Engineer: The site on our target, a DUF6314 domain-containing protein from Oceanospirillales, is mostly strands, with greasy and aromatic side chains lying among charged ones. How does a binder cover the greasy parts without stranding a charge away from water?

The target sequence is: MYAMKASAVSLYFLGDWKANRVISGFGEITGQATFQVNDQHDDYLDFQEAMVLPSAQNKEQKPNAFRTYEYRMTSEGFDIYFSDGATKGDLFLSFAFTQASILTSHHLCIKDHYDATFAFLSDDEFELSFSVVGPKKDYSIRTRFTRI

The starting minibinder, 88 residues long, is: MEISINITGDSEELKEIFLEAAERLKEKGFASSPLALIIVFISSNFEFEIRIKVKLDEEKGTADLKISGGGAVGYVTVSIEELLEIFS

A model of the two together, with the target as the first chain:
């Protein structure tokens, strides 16, 4: 069991990570993610991921799927905000540190329920998982991040 | 010459269309993962509107898709046959 403290979490995230993502029923993708200190607020980290999805034309290993979030450190944990698009600035997920090794959060978007778990596995590895349940979809997404 | 088409639509309807197309393509022996993965990747960002830009390359028989919603964007190249299945 690996316990994370609020005072250390920003430094823990900072830098580059390899991402391995499994989407139940659909497949597996890999890529990279980066946390960088936000230019305007020292307590914020900009999260960027660049993933490689298969291409029908060739087996290029160049990233072709991208996503951003903004992690905001709090006294009790961290929050994840949408950082682009129509929902920019809206809260996505909120995690508070507890004695438990796995943190949970819930998000409701229109008709879809997102349950997230966040696990700090070691100094160099964490995992973020989503369970997505809605009227026309029921799948899970598990991403293992390993420090580069 | 490339032909560019822009499609904007409700995220729930487009998700359904792409997922159903991915199933039909899987039954036809195409790799279903590019379409299903990109839609799942985009839709996890809770956007009401998904935008699709399609650039056709008739000489190669391919279509370059840029699919975006919220803070997520994905790029995939498919055959024109696969593209037509989406809108069939």
């Amino acid at each position: 069991m690996y316990a994370m403290k609020a005072s250390a979490v920003s430094l823990y995230f900072l830098g580059d990570w390899k991402a391995n993502r499994v989407i139940s029923g659909f497949g597996e993708i890999t890529g990279q993610a980066t946390f960088q200190v936000n230019d305007q607020h020292d307590d914020y980290l900009d999260f960027q991921e660049a993933m490689v999805l298969p291409s029908a034309q060739n087996k290029e290993q160049k990233p072709n799927a991208f996503r951003t979030y903004e992690y905001r450190m709090t006294s009790e944990g961290f929050d994840i905000y949408f950082s682009d698009g129509a929902t920019k600035g809206d809260l996505f997920l909120s995690f508070a540190f507890t004695q438990a090794s796995i943190l949970t959060s819930h998000h409701l978007c229109i008709k879809d329920h997102y349950d997230a778990t966040f696990a700090f596995l070691s100094d160099d590895e964490f995992e973020l998982s989503f369970s997505v349940v809605g009227p026309k979809k029921d799948y899970s997404i598990r991403t293992r991040f390993t420090r580069i | 010459m490339e032909i560019s088409i822009n499609i904007t639509g409700d995220s729930e309807e487009l998700k359904e269309i792409f997922l159903e197309a991915a199933e039909r393509l899987k039954e036809k022996g195409f790799a279903s993962s590019p379409l299903a993965l990109i839609i799942v990747f985009i839709s996890s960002n809770f956007e009401f509107e998904i935008r699709i830009k399609v650039k056709l390359d008739e000489e190669k028989g391919t279509a370059d898709l840029k699919i975006s919603g919220g803070g997520a964007v994905g790029y995939v190249t498919v055959s024109i046959e696969e593209l037509l299945e989406i809108f069939s």

Analyst: Take each design against the baseline, the best binder up to that point. All structures and binding effects here are predictions, and experiments might show otherwise.

Engineer: In the binder's second helix, V40 rests on target I23 and F26, F41 lies against target E49 and A65 through R67, and the S43 backbone hydrogen-bonds to target Y114. Do V40W, F41K and S43L together favour binding or disfavour it?

Analyst: They strongly disfavour it in the prediction, and no reliable bound arrangement emerges. Crowding or a buried charge could be responsible, but the mutations cannot be separated.

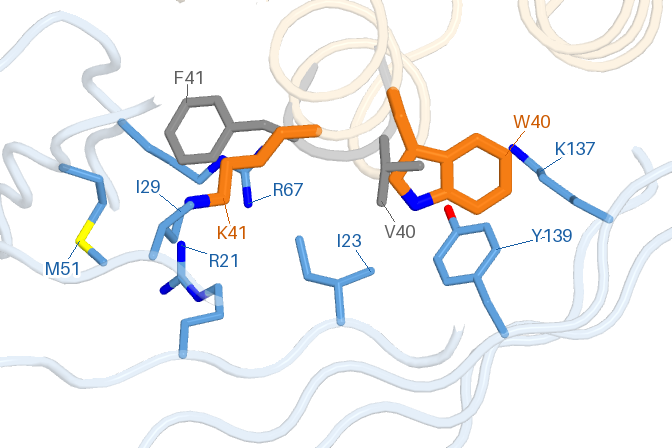
Binder F41K and V40W laid onto the baseline pose near target I23, M51 and R67, with old side chains gray, new ones orange and target residues blue. Only one of the repeated predictions is pictured each time, with dashes for its possible hydrogen bonds; the text counts only contacts that most of the models share.

Engineer: Binder G74, in strand 4, only grazes target N64 and A65. Does G74A make the association less stable?

Analyst: No, the modelled association becomes more stable, and this becomes the baseline. The added methyl sits on target A65, probably filling a small space while making the strand less flexible.

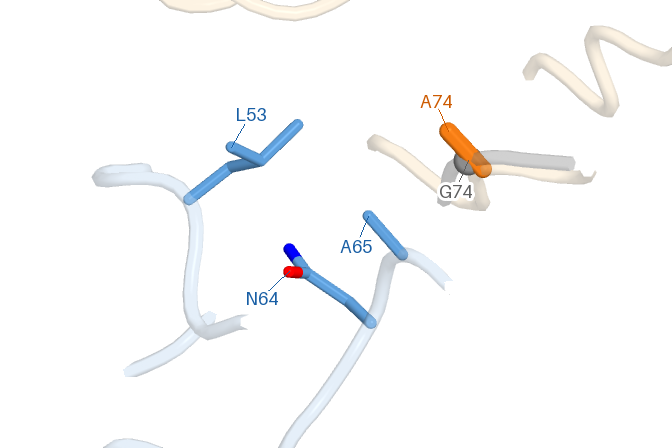
Binder G74A beside target L53, N64 and A65.

Engineer: Binder I42 in helix 2 brushes target R67, and binder V76 in strand 4 has no lasting contact. Say what I42Q with V76H does to the interaction.

Analyst: The pair loosens the predicted interaction and is dropped. H76 reaches target S55, while Q42 finds no steady partner. The contacts do not explain the loss.

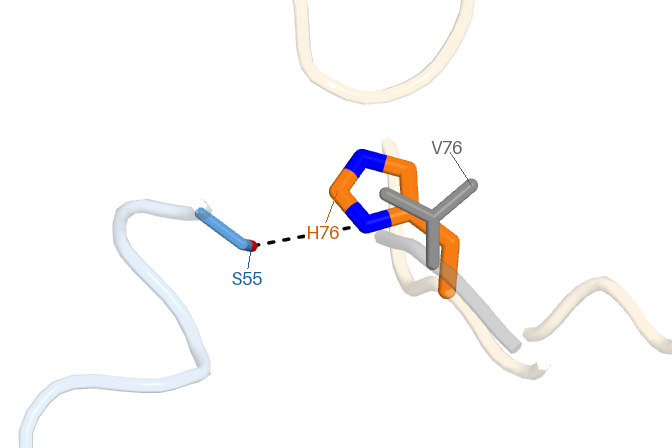
Binder V76H beside target S55.

Engineer: Binder V40 touches target I23, F26 and Y139, loop residue F46 touches target Y114, and A74 touches target A65. Do V40F, F46P and A74V favour binding or disfavour it?

Analyst: They are predicted to disfavour it heavily, so the baseline stays. The binder has no dependable placement. Larger side chains at 40 or 74 may not fit, though no single mutation can be blamed.

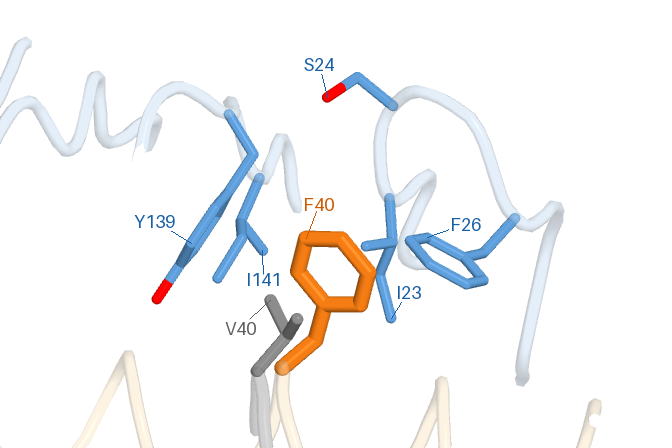
Binder V40F among target I23, F26 and Y139.

Engineer: Binder loop residue F48 has no consistent target contact. Does F48I make the association less stable?

Analyst: No, computed stability is about the same, and the mutation is not kept. Isoleucine also finds no steady contact, which may be why.

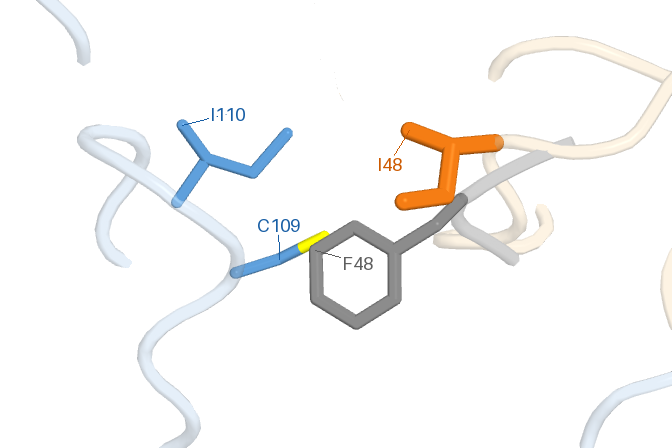
Binder F48I near target C109 and I110.

Engineer: Back at binder A74, which sits on target A65, what does A74W do to the interaction?

Analyst: It loosens the modelled interaction, so alanine stays. Tryptophan touches target L53 as well as A65, but extra contact need not mean better fit. The space seems suited to a methyl and awkward for a double ring.

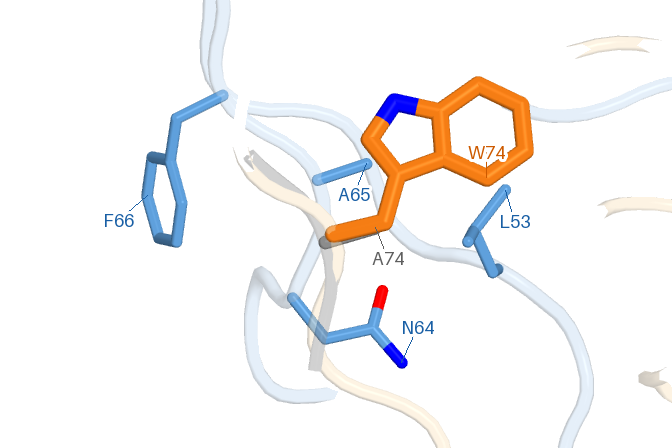
Binder A74W beside target L53, A65 and F66.

Engineer: Binder I38, in helix 2, leans on target L53. Does I38A favour binding or disfavour it?

Analyst: It favours predicted binding and joins the baseline. Alanine hardly reaches target L53, but binder K26 now meets target G25 and F26, and binder L37 meets target I29. Removing bulk may let the neighbouring surfaces settle closer.

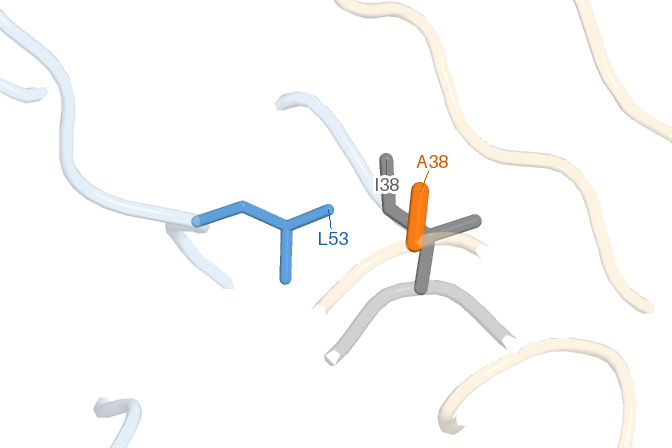
Binder I38A beside target L53.

Engineer: Binder E20 in helix 1 skims target K136, A38 skims target L53, and F41 lies on target M51 and A65 through R67. Do E20L, A38L and F41K make the association less stable?

Analyst: Yes, far less stable by prediction, with no credible bound arrangement, so none is kept. Both designs containing F41K fare badly, suggesting that charge is unwelcome in that greasy patch, but neither isolates it.

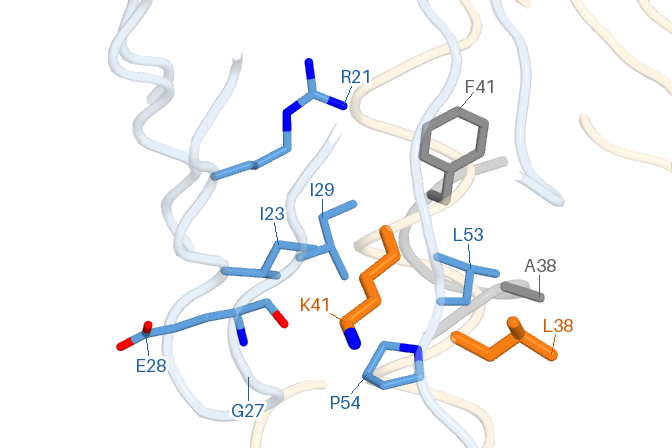
Binder F41K and A38L laid onto the baseline pose near target I23, I29 and L53.

Engineer: Binder L19, in helix 1, lies against target K137 and Y139. Say what L19E does to the interaction.

Analyst: It tightens the computed interaction and is carried forward. Glutamate forms a salt bridge with target K137, which apparently outweighs its closeness to the negative target D112. Binder A31 and S32 also gain contacts with target F26.

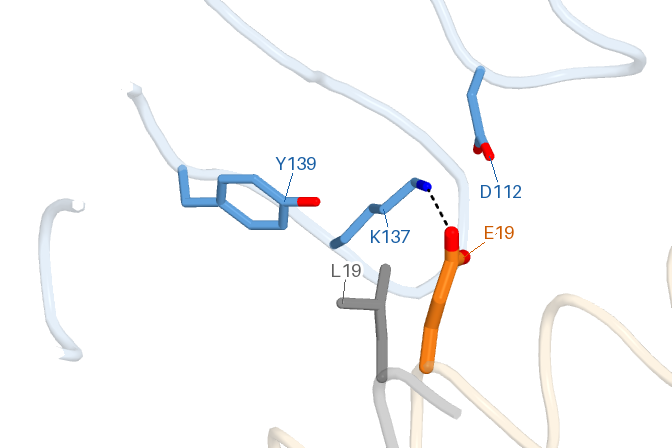
Binder L19E among target D112, K137 and Y139.

Engineer: In the same helix, binder E12 touches target I110 and pairs with target K111. Does E12D favour binding or disfavour it?

Analyst: Neither, it seems from the prediction, and E12 stays. The shorter aspartate loses the salt bridge and only grazes target I110, so those contacts probably contribute little.

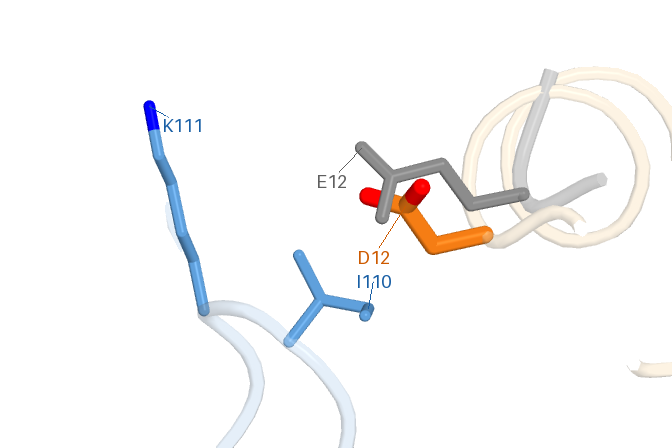
Binder E12D near target I110 and K111.

Engineer: Binder Y75, in strand 4, hydrogen-bonds through its backbone to target N64 and rests on target N64 and F66. Does Y75H make the association less stable?

Analyst: No, predicted stability is about the same, and the baseline stands. Histidine gives up the packing but keeps the backbone bonds, which are likely what matters here.

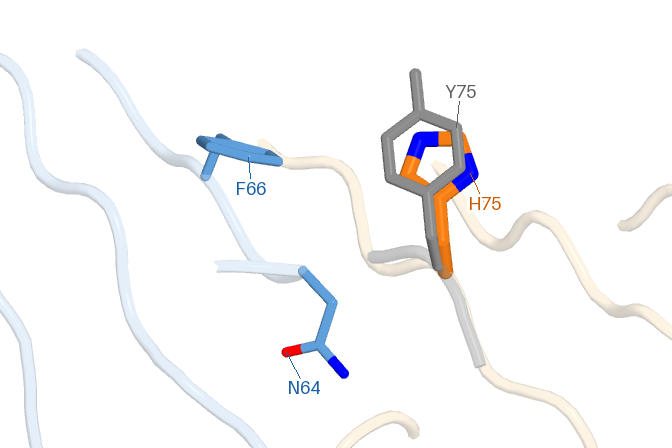
Binder Y75H beside target N64 and F66.

Engineer: In the binder's loop, F46 now touches target C109, while F48 just reaches target T87 and I110. What do F46P and F48I do to the interaction?

Analyst: They tighten the modelled interaction, and both enter the baseline. P46 nestles among target F82, F92, H107, C109 and Y114, and I48 meets target A86, T87 and I110. Proline may stiffen the loop in a shape that fits this aromatic pocket. F48I alone is neutral on an earlier baseline, but F46P never appears alone, so the gain may need both.

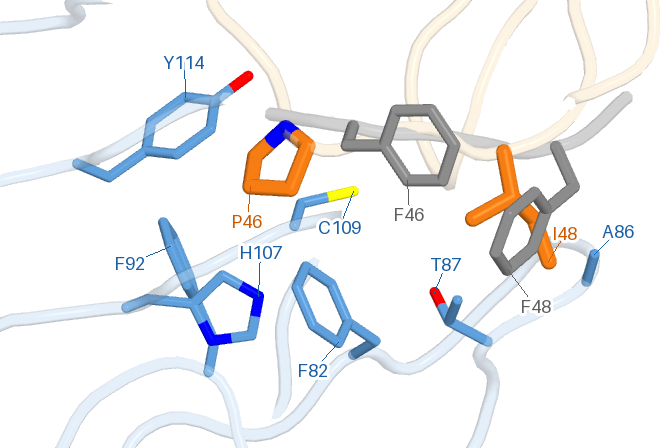
Binder F46P and F48I with target F82, T87, F92, H107 and Y114.

Engineer: Binder K26, in helix 1, lies on target G25 and F26, and binder loop residue S32 hydrogen-bonds to the target F26 backbone. Do K26F and S32V favour binding or disfavour it?

Analyst: They sharply disfavour predicted binding and are dropped. The new phenylalanine has no steady contact, valine merely brushes target P54, and binder A22 and A31 lose target F26. Valine lacks serine's hydroxyl, but either mutation could disturb this cluster.

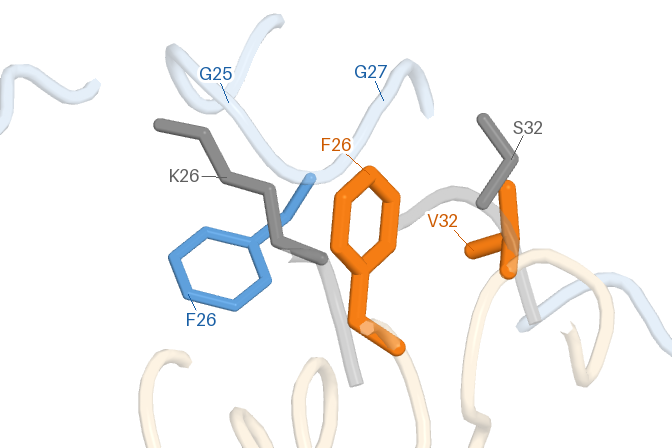
Binder S32V and K26F near target G25, F26 and G27.

Engineer: Binder E20 now forms a salt bridge with target K136. Binder S43 touches target Y139, with backbone bonds to target Y114 and K137, and binder A72 in strand 4 rests on target R67. Do E20D, S43L and A72S make the association less stable?

Analyst: No, the computed association becomes more stable, and all three are kept. D20 retains the salt bridge, L43 adds packing against target K137, and S72 hydrogen-bonds to target R67. Binder N45 also gains target Y69. Both greasy cover and polar pairing plausibly help, in unknown shares.

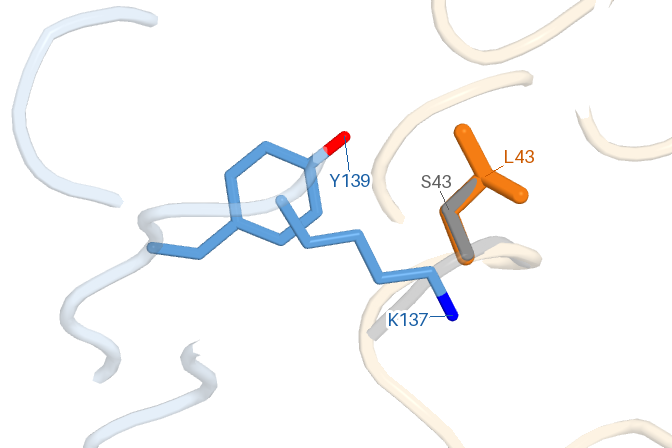
Binder S43L beside target K137 and Y139.

Engineer: Binder K26 still lies on target G25 and F26. Say what K26M alone does to the interaction.

Analyst: It greatly loosens the predicted interaction, so lysine stays. Methionine touches only target F26, and binder A22 and S32 lose their hold on that residue. Methionine is similar in size but uncharged, so lysine's charged tip may help position this region, although no salt bridge shows why.

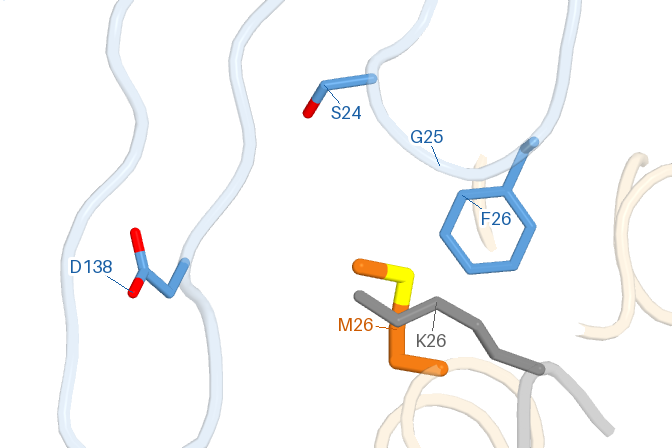
Binder K26M near target G25, F26 and D138.

Engineer: Binder L43 covers target K137 and Y139 and bonds through its backbone to target Y114 and K137. Does L43W favour binding or disfavour it?

Analyst: It disfavours modelled binding, and leucine remains. Tryptophan loses target Y139 and the backbone bond to target K137, while binder K15 loses its salt bridge with target D112. The large ring probably pushes the neighbours apart.

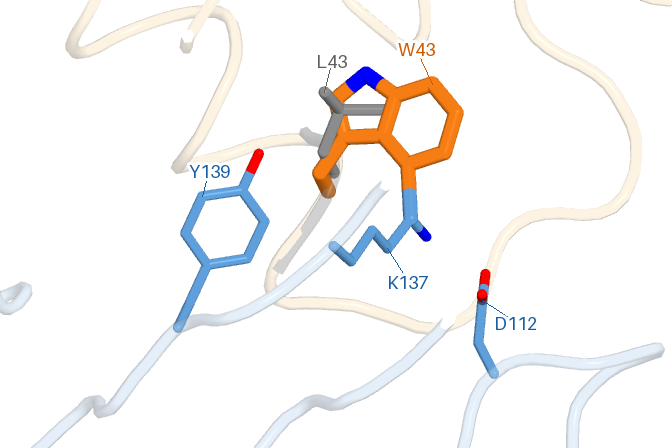
Binder L43W among target D112, K137 and Y139.

Engineer: Binder P34, in helix 2, touches target S55. Does P34E make the association less stable?

Analyst: No, expected stability is about the same, so proline stays. Glutamate touches target L53 and hydrogen-bonds to target S55 and N64, while binder A74 loses target A65. The new bonds may do little more than replace bonds to water.

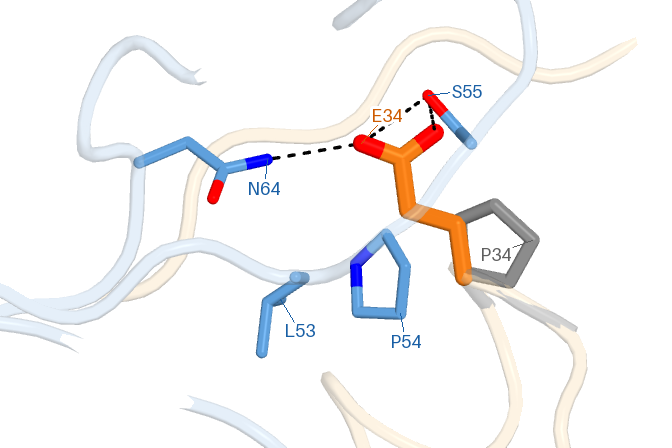
Binder P34E near target L53, S55 and N64.

Engineer: Binder loop residue N45 lies against target R67 and Y69, hydrogen-bonding to that tyrosine and, through its backbone, to target Y114. What does N45F do to the interaction?

Analyst: It loosens the predicted interaction and is not kept. Phenylalanine reaches target F130 but loses target Y69, and binder S32 loses its backbone pairing with target F26. The position seems to suit a small polar side chain.

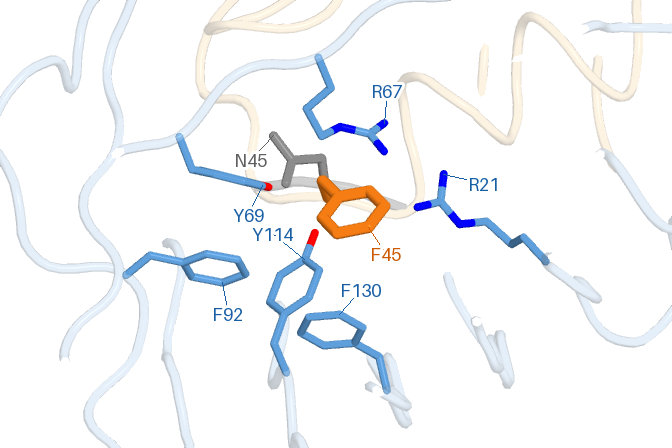
Binder N45F among target R67, Y69, Y114 and F130.

Engineer: Which design comes out best overall?

Analyst: The one carrying L19E, E20D, I38A, S43L, F46P, F48I, A72S and G74A. It is predicted to bind far better than the start, with a confidently modelled interface.

Its sequence is: MEISINITGDSEELKEIFEDAAERLKEKGFASSPLALAIVFILSNPEIEIRIKVKLDEEKGTADLKISGGGSVAYVTVSIEELLEIFS

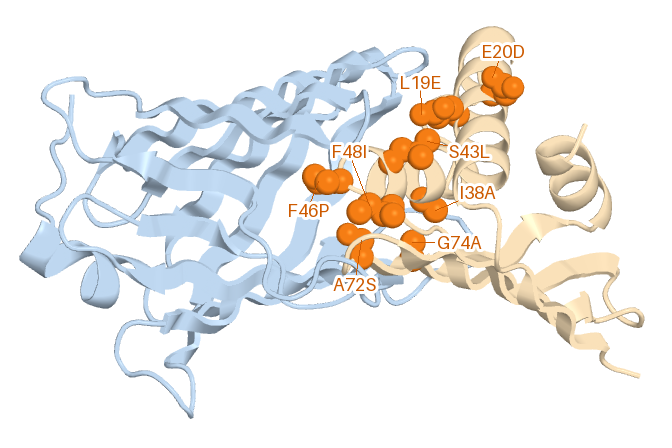
The whole final complex, with the target pale blue, the binder pale orange and side chains that differ from the start as orange spheres.

Engineer: So what does this target want from a binder?

Analyst: The predictions favour a greasy centre, with binder L37, V40 and F41 covering target I23, F26, I29 and M51. Beside it, binder G71, V73 and Y75 pair backbones with target T68, F66 and N64. Alanine is favoured at binder positions 38 and 74. The preferred binder loop sets P46 in the aromatic pocket, accompanied by I48, with a polar N45 bonding to target Y69.

Around the rim, the predictions favour complementary charges: acidic binder residues at 19 and 20 near target K136 and K137, and binder K15 opposite target D112. Binder L43 and S72 belong to a favoured combination, and binder K26 and S32 hold the region around target F26.

They disfavour tryptophan at binder 43 or 74, phenylalanine at 45 and a greasy replacement for K26. Less certainly, since these come only in combinations, they also disfavour charge at 41 and aromatic bulk at 40.